Designing a minibinder against an ArsR-type protein

The target is a bacterial HTH arsR-type domain-containing protein.

Target sequence: MKLLYHPDCSQISLAGVLYALGDPVRLQVVQQLAADGELTCNAFDCDVAKSTMSHHFKILRESGVIRSRKEGTQHVNSLRQDELQELFPGLLDAVLQSSACGAVTG

Starting binder: NQQQQRALSAANRARLRQRLEAVLARNGALRYAPYILNLLDMFPDDSAERIVDVIIDIIEDEIEAARRGRRRRRRRRRRRRRRRAAS

Predicted starting complex, target first:
């Protein structure tokens, strides 16, 4: 049984990536990975149930946003940042830089 | 006042949505709209506008690349036919 599916670059679609980034929890995961690099599932500072987090990681993996590998008993996650930059120039940077800019007014 | 600022932000979002949807429609890409709009709701106005600009550039570049790929395939087919006819 193949536990972790990761699409090839030719299989990554703009729609899939936009879907994956368009959730507050998944966006927070992406932001933490951008700041910290590789993180295990337990390292994420998210206020959600474990089964919900597993679903979010699956969406992120299968969209091509993150890569996960097994390391001992844990999965280590990282952004496919170089590949996303080549496929969708500027998209990830715009999303990440924007979320660092502070509070919404009004 | 805060009510005025909310009204201005709503107007800015409506204009941004209209611009985005117009670009998506003319490029046959309206299926992206719900995903993009949902993403934009998580960002303030200035950030949302920058993200839309980047997404529009990506979509327009993909369409132009597909046009170039179709032209290249037509040229390769014509060259292969001429080589076969010559041999």
């Amino acid at each position: 049984m193949k536990l972790l599916y990761h699409p090839d670059c030719s299989q990554i679609s703009l729609a899939g990536v936009l879907y994956a980034l368009g959730d507050p929890v998944r966006l927070q995961v992406v932001q933490q990975l951008a700041a910290d690099g590789e993180l295990t599932c337990n390292a994420f500072d998210c206020d959600v149930a474990k089964s919900t987090m597993s679903h979010h990681f699956k969406i992120l993996r299968e969209s091509g946003v993150i890569r996960s590998r097994k390391e001992g008993t844990q999965h280590v996650n990282s952004l496919r940042q170089d590949e996303l930059q080549e496929l969708f120039p500027g998209l990830l940077d715009a999303v990440l830089q924007s979320s660092a800019c502070g509070a919404v007014t009004g | 006042n805060q009510q005025q600022q909310r009204a201005l932000s709503a107007a800015n979002r409506a204009r941004l949505r209209q611009r985005l949807e117009a670009v998506l429609a003319r490029n046959g890409a309206l299926r992206y709209a719900p995903y993009i709009l949902n993403l934009l709701d998580m960002f303030p106005d200035d950030s949302a506008e920058r993200i839309v600009d980047v997404i529009i550039d990506i979509i327009e570049d993909e369409i132009e690349a597909a046009r170039r790929g179709r032209r290249r395939r037509r040229r390769r087919r014509r060259r292969r036919r001429r080589r076969r006819a010559a041999s």

Nothing here was measured: all structures and effects on binding are computed predictions.

1. Problem: Do the binder substitutions Arg6 to Pro, Ser47 to Asn, Val54 to Ala and Arg72 to Ala undermine the starting design, our reference? Solution: Yes, predicted binding weakens. Val54 rests against target Gly90 and Leu91, which the shorter alanine only grazes, so lost packing may contribute. The binder's hold on target Ser98 also loosens. The reference stands until a mutant improves on it.

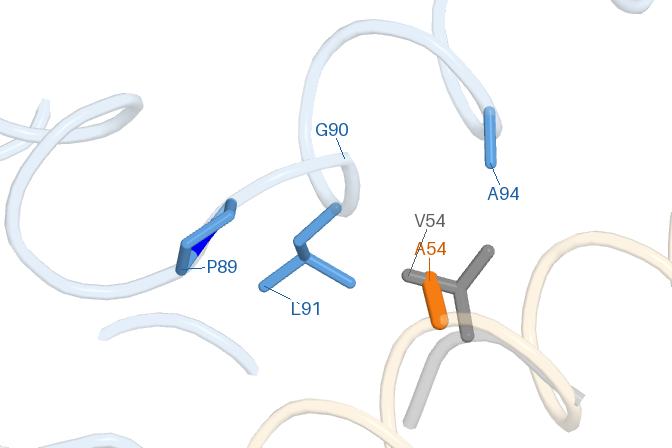
Val54 to Ala, old side chain gray and new orange, with target Pro89, Gly90, Leu91 and Ala94 in blue. In every panel, a dashed line is a polar contact in that particular model; the discussion ignores those that don't recur across predictions.

2. Problem: Is binding tighter, looser or the same with Phe43 to Val, Arg50 to Ser, Ile58 to Met and Glu62 to Asp? Solution: Looser, by prediction. From a binder loop, Phe43 covers target Leu27, Val95, Ser98 and Ser99, a patch valine scarcely reaches. Met58 retains target Leu14 and Phe88, making the missing ring the likelier cause.

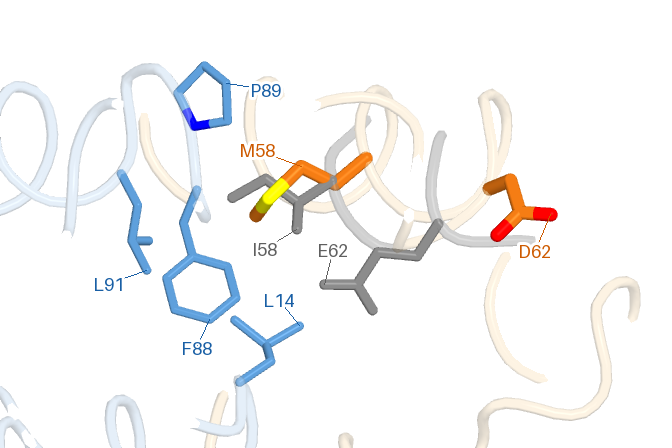
Ile58 to Met and Glu62 to Asp, with target Leu14 and Phe88.

3. Problem: Assume Asn38 to Leu, Phe43 to Ala, Ile55 to Val and Ile58 to Leu. Is binding predicted to drop? Solution: Yes, it is. Ala43 gives up most of the ring's contacts, Val55 loses target Leu91, and the Leu38 side chain cannot hydrogen-bond to the backbone of target Gly22. Any of these could contribute.

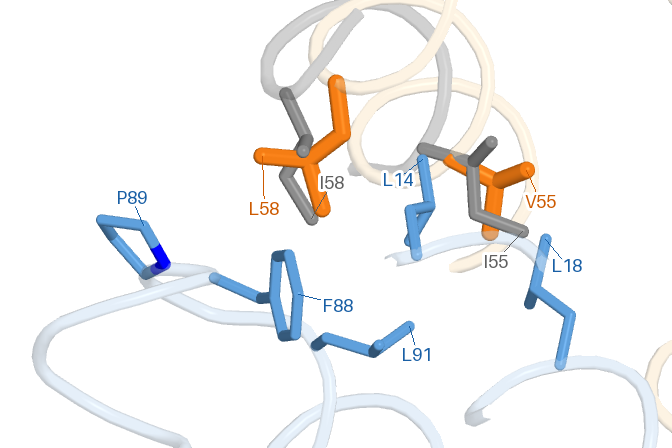
Ile58 to Leu and Ile55 to Val, with target Leu14, Leu18, Phe88 and Leu91.

4. Problem: How do Phe43 to Met, Val54 to Leu, Ile55 to Val and Ile58 to Thr alter the interaction? Solution: The modelled interaction is greatly diminished. Met43 keeps only target Val95, while positions 54 and 55 in binder helix 3 both lose target Leu91. Nonpolar packing probably suffers in several places at once.

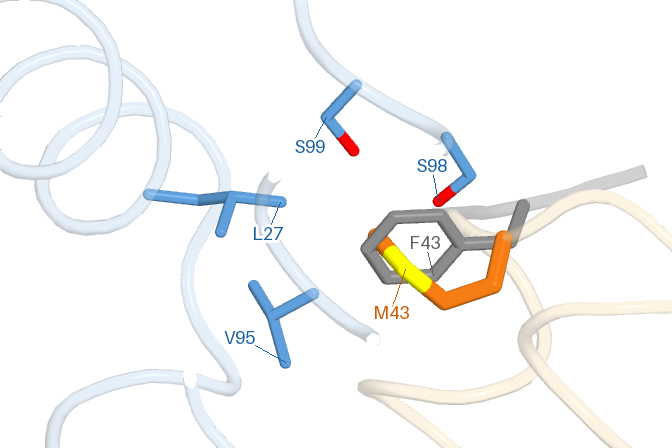
Phe43 to Met, with target Leu27, Val95, Ser98 and Ser99.

5. Problem: Do Tyr32 to Ala, Asn38 to Ala, Leu39 to Phe and Arg50 to Gln undermine the reference? Solution: Yes, weaker binding is expected. In binder helix 2, removing the Tyr32 ring ends its contact with target Leu14 and Ala15. Hydrogen bonds to target Gly22 and Ser98 also go. Phe39 newly reaches target Val95, apparently without compensating.

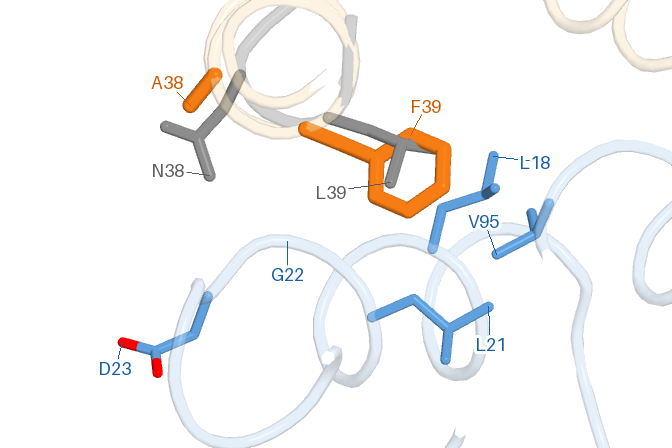
Leu39 to Phe and Asn38 to Ala, with target Leu21, Gly22 and Val95.

6. Problem: What is the verdict on Arg31 to Tyr, Tyr35 to Pro, Ser47 to Asn and Ile58 to Leu: tighter, looser or the same? Solution: About the same predicted binding, so the reference stays. Tyr31 gains target Ala15 and Leu58 adds target Leu91, while the hydrogen bonds from binder Asn38 and Arg50 disappear. Either new packing offsets those bonds or they matter little.

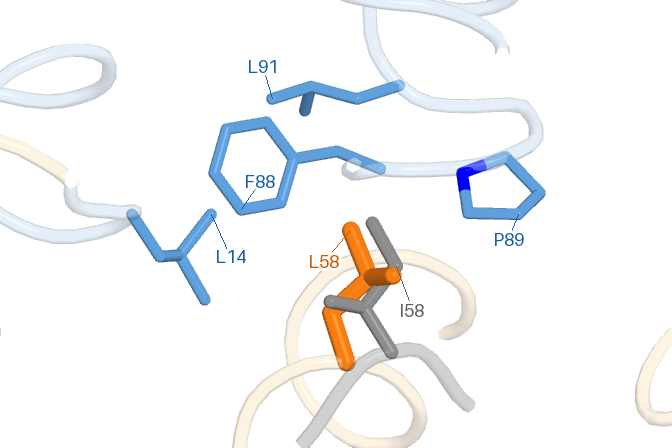
Ile58 to Leu, with target Leu14, Phe88 and Leu91.

7. Problem: Suppose Tyr35 to Met, Asn38 to Tyr, Met42 to Ile and Arg50 to Ser are introduced. Is binding predicted to drop? Solution: Yes, sharply. Met42, in binder helix 2, lies across target Gly22, Asp23, Pro24 and Leu27. Isoleucine loses Asp23 and Pro24, perhaps because it is shorter and branches near the backbone. Binder positions 38 and 50 also lose their hydrogen bonds.

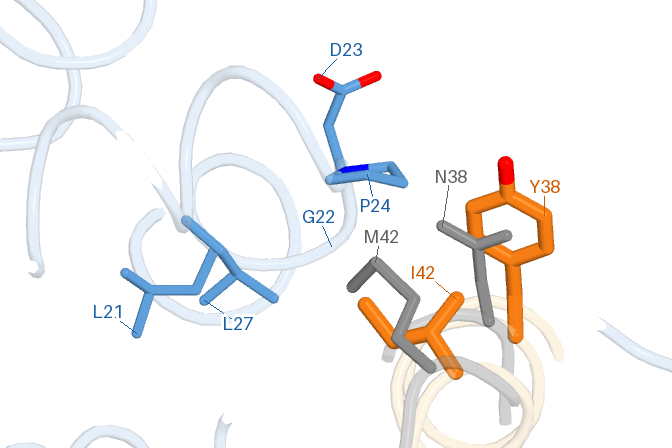
Met42 to Ile and Asn38 to Tyr, with target Gly22, Asp23, Pro24 and Leu27.

8. Problem: How do Asn38 to Gly, Leu39 to Met, Met42 to Tyr and Arg50 to Leu change the interaction? Solution: The computed interaction is diminished. Met39 and Tyr42 preserve their predecessors' contacts, but hydrogen bonds to target Gly22 and Ser98 vanish. Flexible glycine may also destabilize binder helix 2.

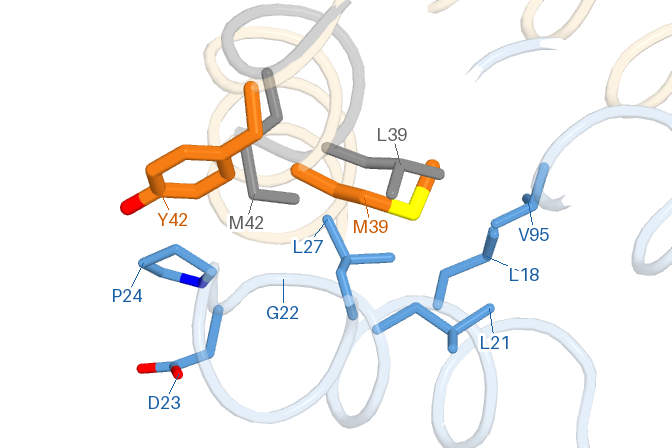
Met42 to Tyr and Leu39 to Met, with target Leu18, Leu21, Pro24 and Leu27.

9. Problem: Do Tyr35 to Trp, Phe43 to Gln, Ser47 to Leu and Val54 to Ser undermine the reference? Solution: Yes, severely, in the prediction. The mutant cannot be placed reliably on the target, so its contacts are unknown. Making binder positions 43 and 54 polar, where they faced largely nonpolar surface, is a plausible cause.

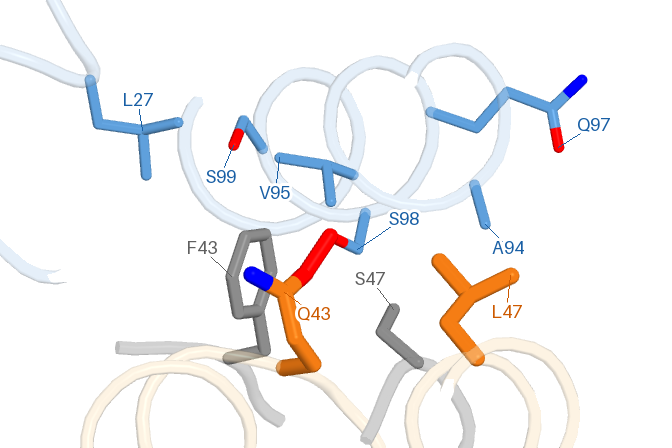
Phe43 to Gln and Ser47 to Leu, with target Leu27, Val95 and Ser98.

10. Problem: Do Arg31 to Lys, Met42 to Gly, Phe43 to Leu and Arg50 to Tyr leave binding tighter, looser or the same? Solution: Looser, as modelled. Gly42 makes no lasting contact, and Leu43 merely brushes target Ser98. Both leave target Leu27, which probably outweighs Tyr50 meeting target Ala94.

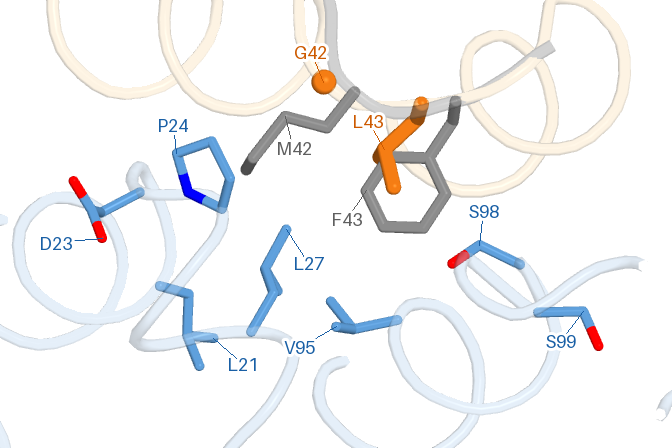
Phe43 to Leu and Met42 to Gly, with target Pro24, Leu27, Val95 and Ser98.

11. Problem: Assume Arg6 to Gly, Ala22 to Arg, Tyr35 to Ile and Met42 to Leu. Is binding predicted to drop? Solution: No, it is predicted to rise, and this mutant becomes the reference. Ile35 still meets target Leu18 and Tyr19, Leu42 keeps methionine's partners, and binder Gly6 and Arg22 make no lasting contact. The contacts therefore do not explain the gain, though leucine may cover the same surface with less flexibility to lose.

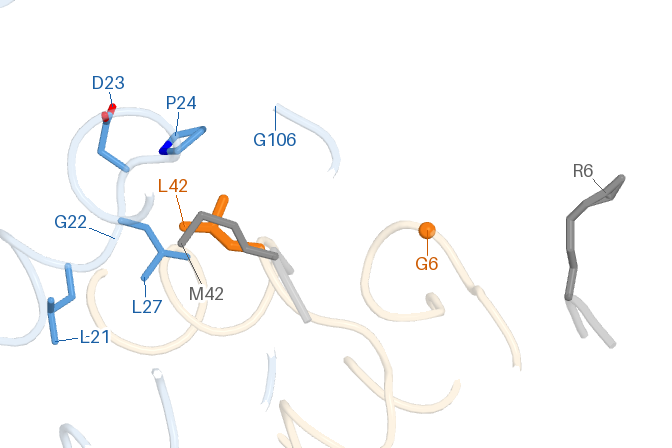
Met42 to Leu and Arg6 to Gly, with target Gly22, Asp23, Pro24 and Leu27.

12. Problem: How do Leu42 to Val, Phe43 to Tyr, Ile59 to Leu and Glu62 to Phe alter the interaction? Solution: The predicted interaction is greatly diminished. Val42 falls short of target Leu27, and binder Ser47 loses a hydrogen bond to target Ser98. Tyr43 keeps the ring's contacts and bonds to the backbone of target Leu21, but burying its hydroxyl may cost more than that bond returns.

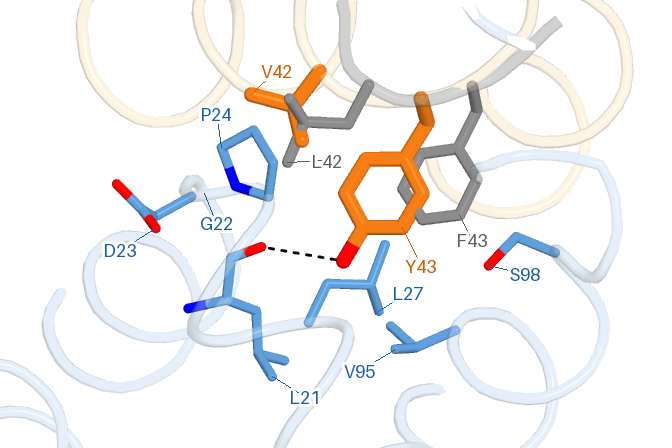
Leu42 to Val and Phe43 to Tyr, with target Leu21, Leu27, Val95 and Ser98.

13. Problem: Do Asn1 to Ala, Ile55 to Leu, Ile58 to Lys and Ile59 to Tyr undermine the reference? Solution: Yes, much weaker binding is expected. Lys58 hydrogen-bonds to the backbone of target Leu87 but leaves target Leu14. A charge beside this nonpolar patch may be costly, as may crowding from Leu55 and Tyr59, which both meet that same Leu14.

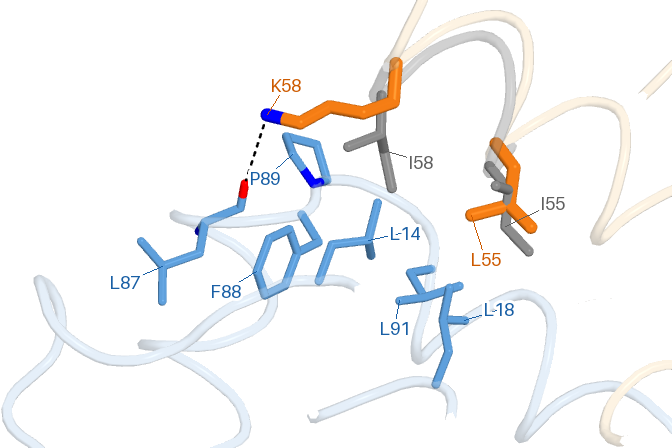
Ile58 to Lys and Ile55 to Leu, with target Leu14, Leu18, Leu87 and Phe88.

14. Problem: Is binding tighter, looser or the same after Gln2 to His, Gly6 to Pro, Glu62 to Gln and Arg70 to Glu? Solution: Much the same, as computed, and the reference is kept. Gln62 only skims target Leu87 and Phe88, and the other positions have no persistent contact, consistent with little effect.

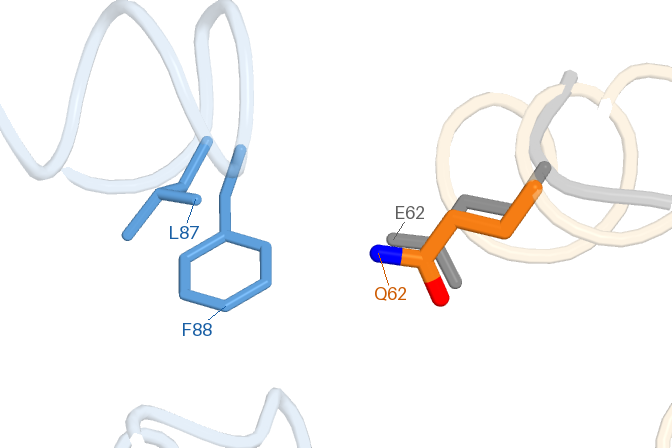
Glu62 to Gln, with target Leu87 and Phe88.

15. Problem: Suppose Ala25 to Arg, Ile36 to Val, Ser47 to Asp and Ile58 to Asn are introduced. Is binding predicted to drop? Solution: No, a rise is predicted, making this mutant the reference. Asn58 stays against target Leu14 and Phe88 while its neutral amide hydrogen-bonds to the backbone of target Pro89. Binder Tyr32 also gains target Leu14 and Leu18. Together these may outweigh lighter contacts at Val36 and Asp47, although no substitution is tested alone.

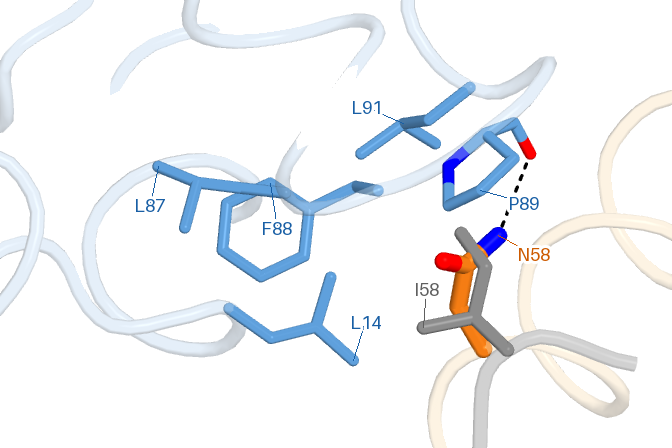
Ile58 to Asn, with target Leu14, Phe88 and Pro89.

16. Problem: How do Leu42 to Met, Asp46 to Ser, Ile51 to Met and Glu62 to Leu affect the interaction? Solution: The modelled interaction is greatly diminished, and the complex is too uncertain for its contacts to explain why. Since the starting design accommodates Met42, suspicion falls more on replacing Ile51, which sits against target Ala94 and Val95.

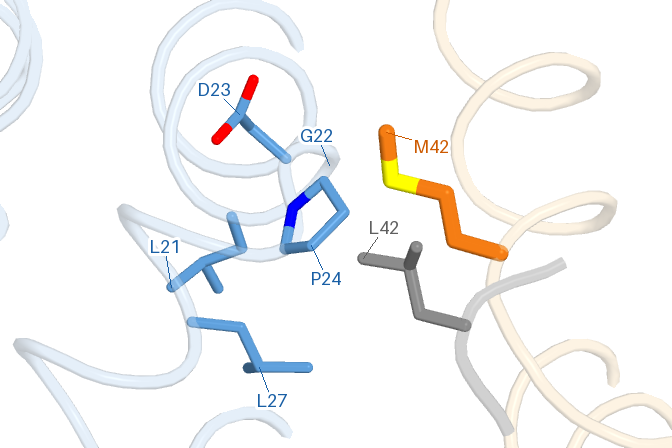
Leu42 to Met, with target Gly22, Asp23, Pro24 and Leu27.

17. Problem: Do Leu42 to Val, Asp47 to Asn, Arg50 to Lys and Ile51 to Pro undermine the reference? Solution: Yes, predicted binding falls steeply. Pro51 loses target Val95 and, lacking a backbone amide hydrogen, may distort binder helix 3. Val42 keeps its partners this time, and new hydrogen bonds to target Gln97 and Ser98 do not rescue the mutant.

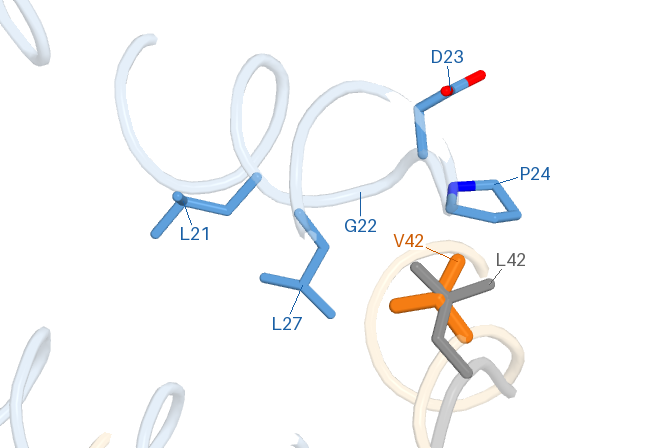
Leu42 to Val, with target Gly22, Asp23, Pro24 and Leu27.

The best design by prediction is mutant 15, which also carries the substitutions of mutant 11: NQQQQGALSAANRARLRQRLERVLRRNGALRYAPIVLNLLDLFPDDDAERIVDVIIDNIEDEIEAARRGRRRRRRRRRRRRRRRAAS

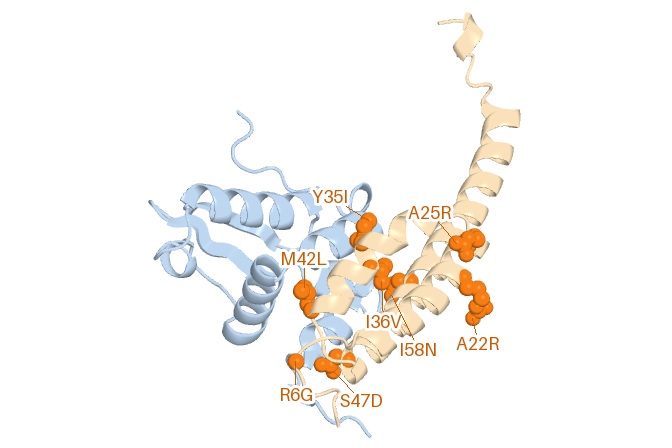
The final complex, with the target pale blue, the binder pale orange and side chains that differ from the start as orange spheres.

The predictions favor a mostly nonpolar binder face, though grouped substitutions make each preference an inference. In helix 2, they favor a ring at 32 against target Leu14, Ala15 and Leu18, isoleucine at the fairly tolerant position 35 against target Leu18 and Tyr19, and leucines at 39 and 42 across target Leu21 through Pro24 and Leu27. The following loop is best left with Phe43 against target Leu27, Val95 and Ser98, since every mutant replacing it fares worse.

In helix 3, they favor aliphatic Ile51, Val54, Ile55 and Ile59, which together cover target Leu14, Leu18, Gly90, Leu91, Ala94 and Val95, plus a neutral amide at 58 reaching the backbone of target Pro89. They disfavor mutants with glycine, valine or isoleucine at 42, methionine or proline at 51, smaller side chains at 54 or 55, or lysine at 58. An added hydrogen bond looks most useful when the surrounding packing survives.